Our target is the RQC P-site tRNA stabilizing factor from Clostridia.

Target sequence: MRIDKYLKVSRLIKRRTLANEACEQGRVKINGKTAKPSSEVNVGDIIEIQFGNSLTKVEVTSVAEHVTKAGSKEMYIIK

Starting nanobody, numbered sequentially along the chain: QVQLVETGGGLVQAGGSLRLSCAASGNGIEILYMGWYRQAPGKQRELVAAIIGDGGEEYADSVQGRFTISRDNAKNAVYLQMNSLTPEDTAVYFCNAVLVFLSDLKKFYEYWGQGTQVTVSS

Computed backbone of the complex, before any changes:
Amino acid sequence: MRIDKYLKVSRLIKRRTLANEACEQGRVKINGKTAKPSSEVNVGDIIEIQFGNSLTKVEVTSVAEHVTKAGSKEMYIIK
Amino acid sequence: QVQLVETGGGLVQAGGSLRLSCAASGNGIEILYMGWYRQAPGKQRELVAAIIGDGGEEYADSVQGRFTISRDNAKNAVYLQMNSLTPEDTAVYFCNAVLVFLSDLKKFYEYWGQGTQVTVSS
């Protein structure tokens, strides 16, 4: 799954255009590497998101494409 | 143009409870990250709790199980329910938010509140 879609589906960044922009600004890393909007996300990946001075780190536990709002929180574990 | 307005701090006895509120003033914003940090005298500012995106919750180990963060999307507000308070929770609590204006989704803005004092007496 593309990282920009994953961020939207998981609701970590609710708008796909904002998820895309966060990647374009270098705010998103997958396993320590800066992600492009098209970068692949796999279960077990570590995603870091830089929100201003705050860094959020998650481990990917699911990449399902169609999830409920409640199910979106099951797609990751906040580290 | 955006201000974080913090309320709910004060003096409370050990074992007591407080509820902090923080609202981001302004229309046409979307919150990406919103939460609370605290700083005690002589200590570094530390994360207390935050909501990421549409409801992922992050807690410091020292508050897990005692504090609950919640969000009111209609008011662009977060609330911190603090239960079972101890003197070690005494600090200035700062609201923090990262947001965009819907008129320009390319600029991410970070705001901090002025802080609210929480004092827990023995």

Every structure and every effect on binding we discuss is predicted by computation, not measured.

## Round 1: I52Y and F108D

We begin with I52 in CDR2, which rests on target L12, F51 and T56, and F108 in CDR3, which lies against target A22, Q25 and R27. In silico, I52Y with F108D should sharply lower affinity, so the starting design remains our parent. The variant finds no reliable binding pose. Crowding by tyrosine or the loss of a nonpolar ring could each be responsible.

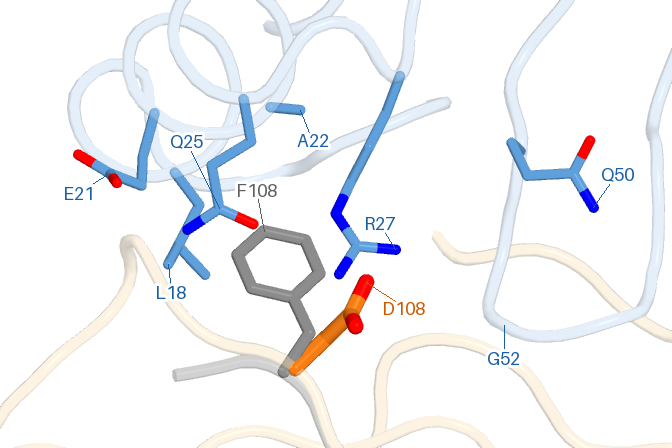
F108D laid onto the parent's pose near target A22, Q25 and R27, with the old side chain gray, the new one orange and the target blue. Throughout, dashed lines are the polar contacts of just the one model drawn; the text counts only contacts that most of the models share.

## Round 2: E58Q

E58Q removes a charge from CDR2, where the glutamate touches target I78. The binder bearing it is predicted to engage the target about as tightly as the parent, which we keep. Glutamine also touches I78, so that contact apparently needs no charge.

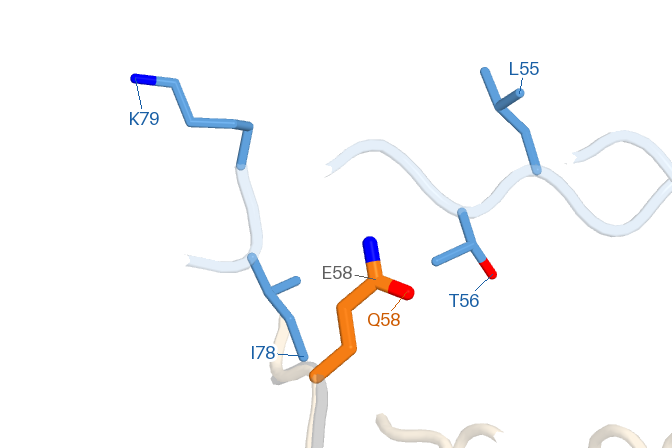
E58Q beside target T56 and I78.

## Round 3: V100F and F108Y

Both positions are in CDR3: V100 touches target L18, and F108 covers target A22, Q25 and R27. On the matter of V100F with F108Y, predicted binding suffers, and the parent stays. F100 reaches target F51 as well as L18. Y108 hydrogen-bonds to target R27 and the G52 backbone but leaves A22 and Q25. Meanwhile, binder Y33 and I52 lose target F51, so the new contacts may come at the expense of existing packing.

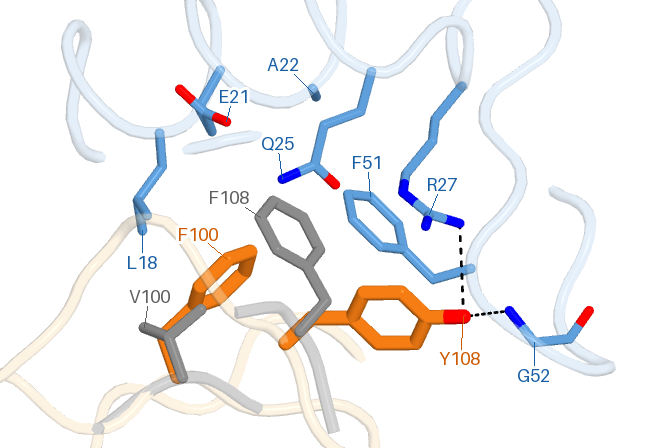
V100F and F108Y among target L18, R27, F51 and G52.

## Round 4: G56A and E58Q

In CDR2, G56 only grazes target K73, Y76 and I78, while E58 touches I78. The G56A/E58Q variant's modelled binding parallels the parent's, and neither substitution is kept. The new methyl group meets target Y76 and glutamine holds on to I78. There seems to be room for alanine, though no evident reward here.

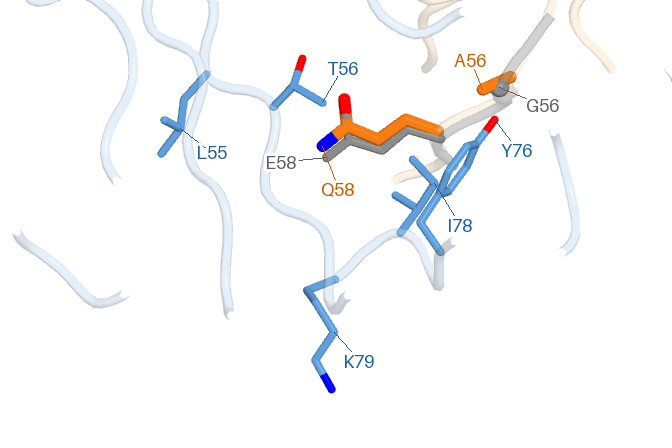
G56A and E58Q beside target Y76 and I78.

## Round 5: L32P

L32, in CDR1, leans on target F51. Introduce L32P and what you get is no real shift in predicted binding, so the parent stands. Proline still touches F51, suggesting that a compact nonpolar residue suffices and that this loop tolerates a stiffer backbone.

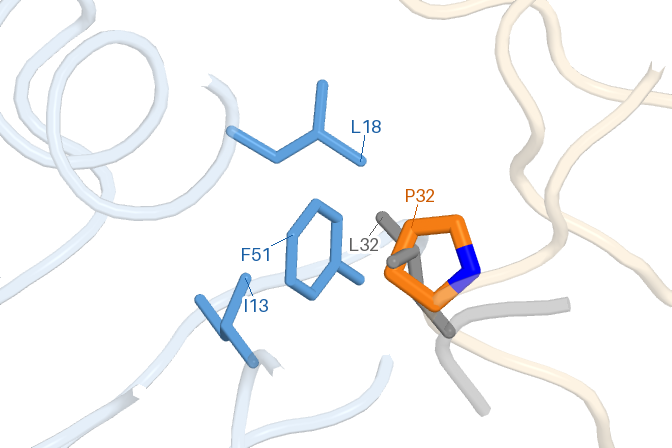
L32P next to target F51.

## Round 6: G53L

G53, in CDR2, just brushes target loop residues R11 and L12. In silico, G53L should greatly lower affinity, and we discard it. Leucine reaches target I13 and K14, but neighbouring binder D54 loses its backbone hydrogen bond to target R11, and binder I52 loses target F51. Glycine probably lets CDR2 sit close, or adopt a shape that a side chain disrupts.

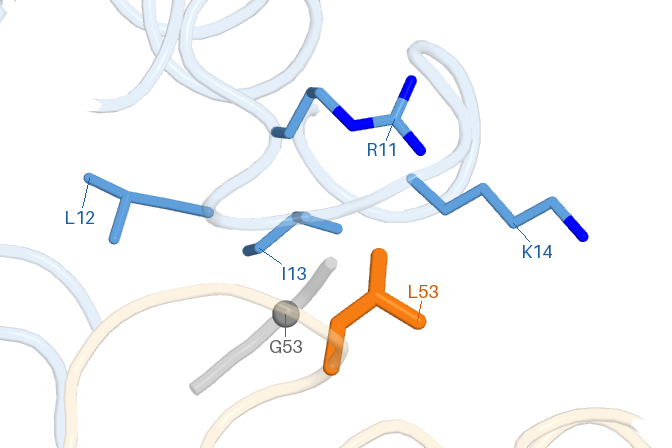
G53L against target R11, L12, I13 and K14.

## Round 7: E30D, G53S, G56T and V98D

E30 in CDR1 forms a salt bridge with target R15, G53 and G56 hardly meet the target, and V98 in CDR3 touches target F51. The binder bearing E30D, G53S, G56T and V98D is expected to engage the target far less tightly than the parent, which stays. No dependable pose emerges. A charge against F51 and a side chain at binder position 53 are both plausible causes, but we cannot separate them from the rest.

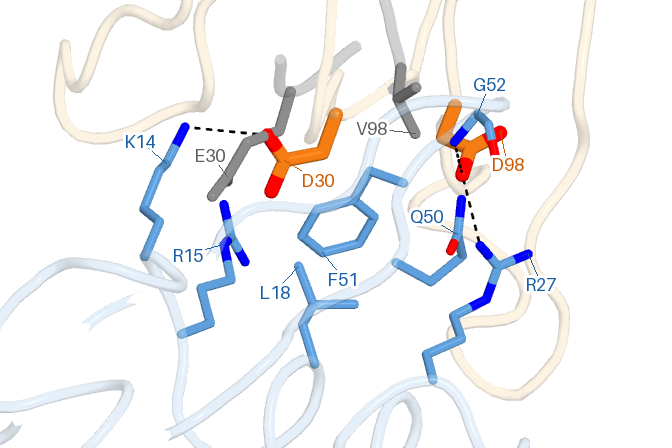
E30D and V98D with target R15 and F51.

## Round 8: Y33F and G55Q

Y33 in CDR1 lies on target F51 and S54, while G55 in CDR2 makes a backbone hydrogen bond to target K73. On the matter of Y33F with G55Q, predicted binding improves, and this becomes the parent. F33 keeps the same partners without the hydroxyl. Q55 lies along target K69 and hydrogen-bonds to its backbone and to target S72. Nearby, binder E57 gains a salt bridge to target K73, and binder E58 a hydrogen bond to target T56. Glutamine's reach to the target helix is an attractive explanation, although either substitution could contribute.

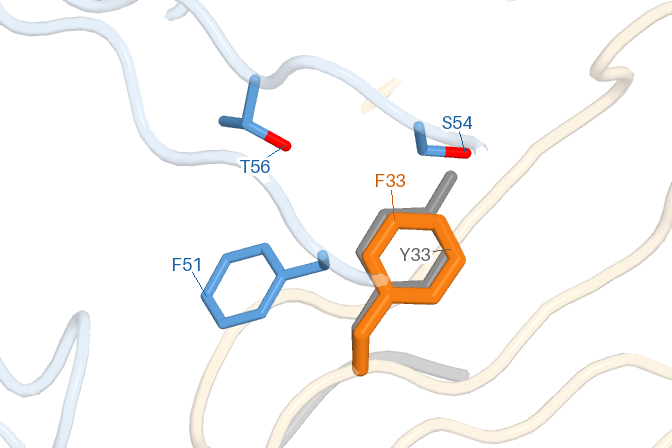
Y33F beside target F51, S54 and T56.

## Round 9: K106T

K106 in CDR3 touches target E21, and its backbone hydrogen-bonds to target Q25. The K106T variant's computed binding is on a par with the parent's, so we retain lysine. Threonine preserves both interactions, suggesting that the positive charge adds little, even beside a glutamate.

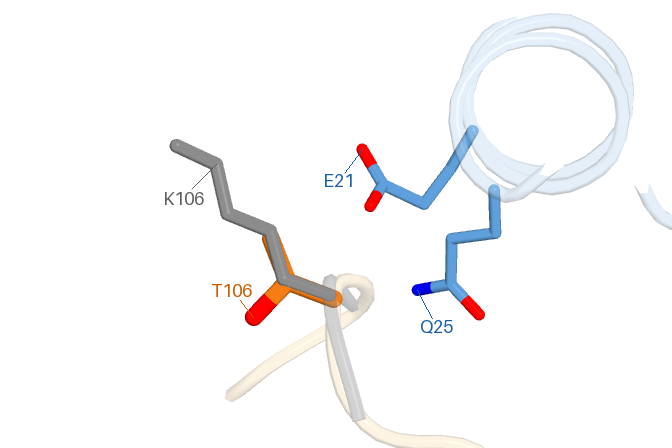
K106T near target E21 and Q25.

## Round 10: G53A and Q55G

Back in CDR2, G53 skims target R11 and L12, and Q55 bonds to target K69 and S72. Introduce G53A with Q55G and you get a steep decline in predicted binding, so the parent is unchanged. A53 touches target L12, but G55 gives up the glutamine's hydrogen bonds, and binder E57 loses its bridge to target K73. That lost grip, the added methyl group, or both could explain it.

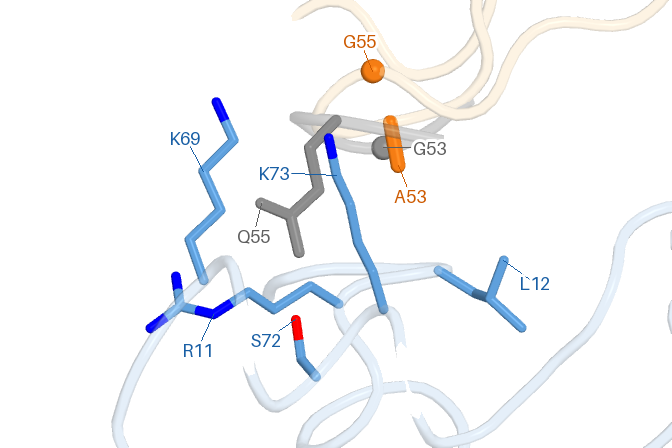
G53A and Q55G with target L12, K69, S72 and K73.

## Round 11: E58Q

We return to E58Q, now in a parent whose E58 hydrogen-bonds to target T56 and touches I78. In silico, the substitution should raise affinity, and we carry it forward. Glutamine keeps those interactions and also packs against T56, while binder I52 picks up target I49. The same change was neutral in round 2. Perhaps the neutral amide pays off only once Y33F and G55Q have brought this position into contact with T56.

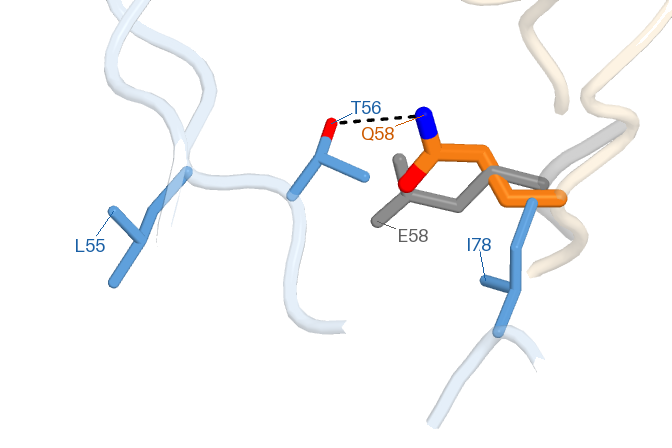
E58Q alongside target L55, T56 and I78.

## Round 12: D54F and L105N

D54 in CDR2 forms salt bridges with target R11 and K14, and L105 in CDR3 rests on target L18. The binder bearing D54F and L105N is predicted to hold the target much less tightly than the parent, and we drop it. F54 lies against both basic residues but cannot balance their charge, and N105 puts a polar group against L18. Binder F33 and I52 also lose target F51. Either chemical mismatch could be costly.

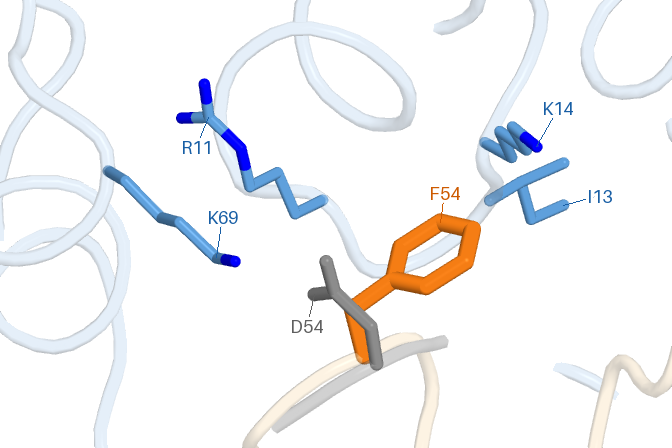
D54F near target R11 and K14.

## Round 13: F33Y, Q55E, V100I and E110D

F33 contacts target F51 and S54, Q55 bonds to target K69 and S72, and V100 touches target L18. E110, in CDR3, hydrogen-bonds to target N53. With F33Y, Q55E, V100I and E110D, predicted binding suffers badly, and the parent stands. E55 gains a salt bridge to K69 but loses the amide's hydrogen bonds. Y33 leaves F51, I100 stays on L18, and the shorter D110 scarcely reaches N53. The new charge pairing apparently cannot offset the combined losses.

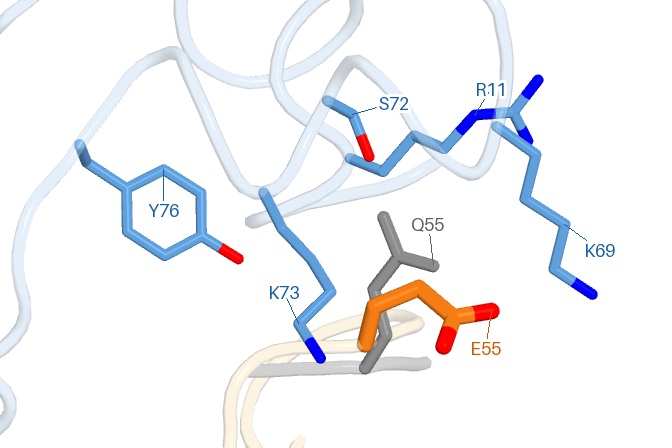
Q55E among target K69, S72 and K73.

## Round 14: I52V, G53N, V98T and L105R

I52 packs against target I49, F51 and T56, with G53 barely meeting target R11 and L12. V98 touches target F51, and L105 target L18. The I52V/G53N/V98T/L105R variant's modelled binding falls far short of the parent's, so nothing is kept. V52 retains only T56, and T98 puts a hydroxyl near F51. Binder N53 bonds to the target R11 backbone, but binder D54 loses its salt bridge there. R105 brings positive charge close to target R15. Repulsion and a disturbed CDR2 are likely suspects, though neither is isolated.

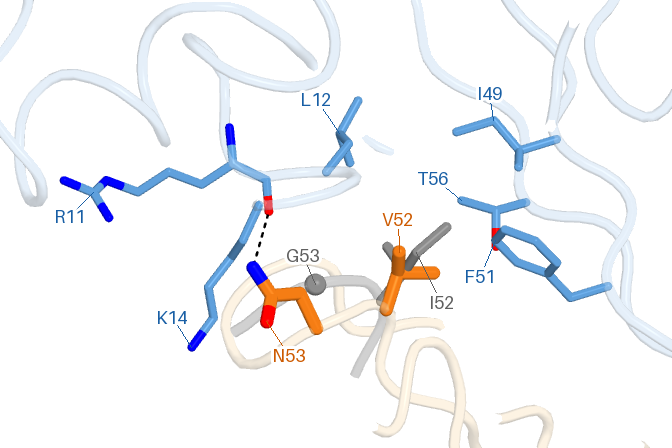
I52V and G53N with target R11, K14, F51 and T56.

## Round 15: F108W

In this parent, F108 lies against target E21, A22, R27 and F51. Introduce F108W and you get essentially unchanged predicted binding, so phenylalanine stays. Tryptophan keeps A22, R27 and F51 but not E21. The site seems to accept a larger ring without rewarding size alone.

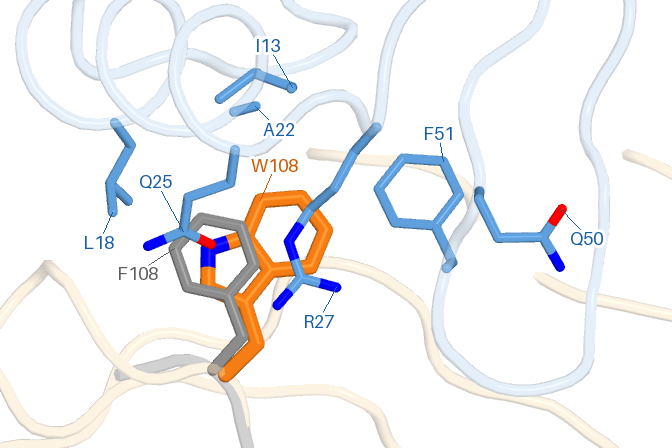
F108W among target A22, R27 and F51.

## Round 16: I29V, I52V, G56A and F108W

I29 in CDR1 has no lasting target contact. I52 touches target I49, F51 and T56, G56 grazes target Y76 and I78, and F108 covers target E21, A22, R27 and F51. In silico, I29V, I52V, G56A and F108W together should raise affinity, giving us a new parent. V29 stays clear of the target, V52 keeps F51 and T56, A56 meets Y76, and W108 sits as in round 15. Binder Q58 adds a hydrogen bond to the target L55 backbone. Small adjustments may combine into a better fit, but the contacts single out no cause.

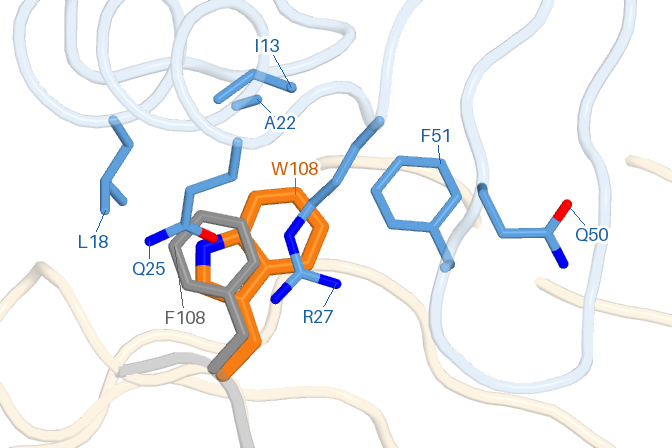
F108W with target A22, Q25, R27 and F51.

## Round 17: F33Y, Q55R, L105F and E110L

F33 rests on target F51 and S54, Q55 bonds to target K69 and S72, L105 touches target L18, and E110 bonds to target N53. The binder bearing F33Y, Q55R, L105F and E110L is expected to bind far more weakly than the parent, which we keep. Y33 adds a hydrogen bond to S54, and F105 spreads onto target R15 and T17. However, R55 loses S72 and sits among target lysines, while L110 cannot replace the glutamate's hydrogen bonds. Those polar losses may outweigh the added contact.

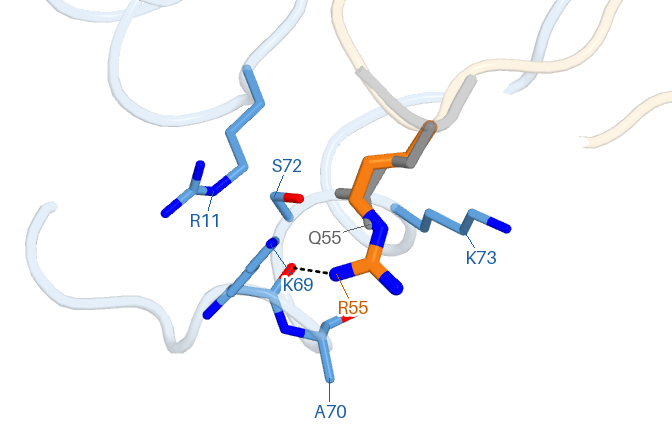
Q55R near target K69, S72 and K73.

## Round 18: G53S, V100W, L102R and L105D

G53 brushes target R11 and L12. In CDR3, V100 and L105 both touch target L18, and L102 grazes target R15. With G53S, V100W, L102R and L105D, computed binding suffers heavily, and the parent remains. S53 bonds to the target R11 backbone, while binder Q55 moves off target K69. W100 reaches R15 as well as L18, R102 makes no stable contact, and D105 largely leaves L18. A displaced CDR2 and poorer nonpolar cover of L18 could both matter.

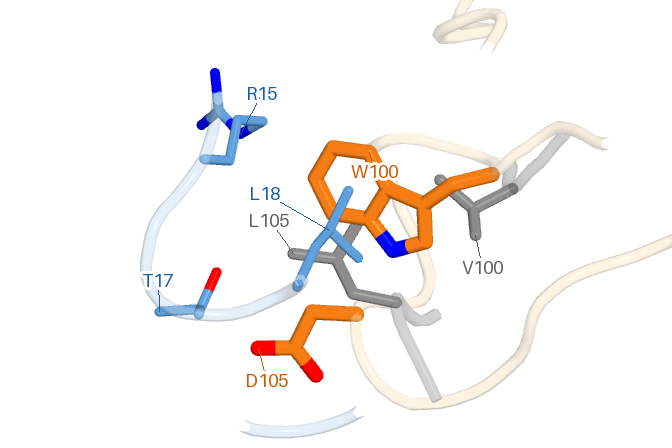
V100W and L105D beside target R15, T17 and L18.

## What this target wants

The best design comes from round 16 and carries I29V, Y33F, I52V, G55Q, G56A, E58Q and F108W. It has a confidently modelled interface and is predicted to bind far better than the start.

Final sequence: QVQLVETGGGLVQAGGSLRLSCAASGNGVEILFMGWYRQAPGKQRELVAAIVGDQAEQYADSVQGRFTISRDNAKNAVYLQMNSLTPEDTAVYFCNAVLVFLSDLKKWYEYWGQGTQVTVSS

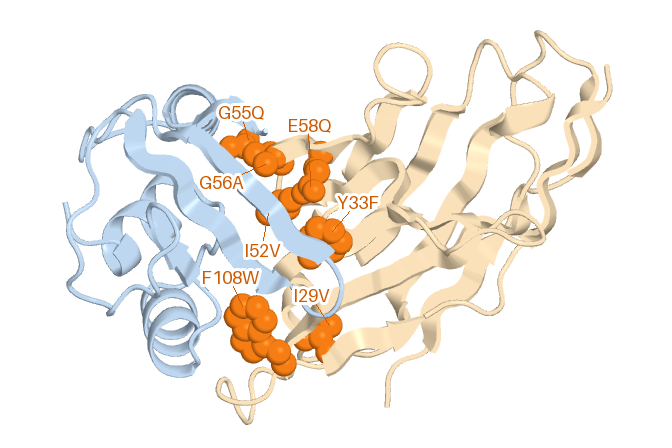
The final complex, with the target pale blue, the binder pale orange and side chains that differ from the start as orange spheres.

The predictions favor nonpolar cover of target F51, supplied by binder L32, F33, V52, V98 and W108. Position 32 tolerates proline, and position 108 takes phenylalanine or tryptophan. For target L18, they favor keeping binder V100 and L105, although replacements there were only tried in combination.

Around this core, they favor acidic residues facing the target's basic loop: binder E30 against R15, and binder D54 against R11 and K14. Glutamine suits binder position 55, bonding to target S72 and the K69 backbone, and in that setting it also suits position 58, against target T56. Binder E110 has the length and polarity to bond with target N53, whereas the charge at binder position 106 appears dispensable.

Finally, the predictions favor leaving binder position 53 as glycine. Every variant with a side chain there fares much worse, though only leucine was tried alone. With less certainty, they argue against polar or charged groups on the nonpolar patches, charge at binder position 55, and extra bulk that gains contacts while displacing those already in place.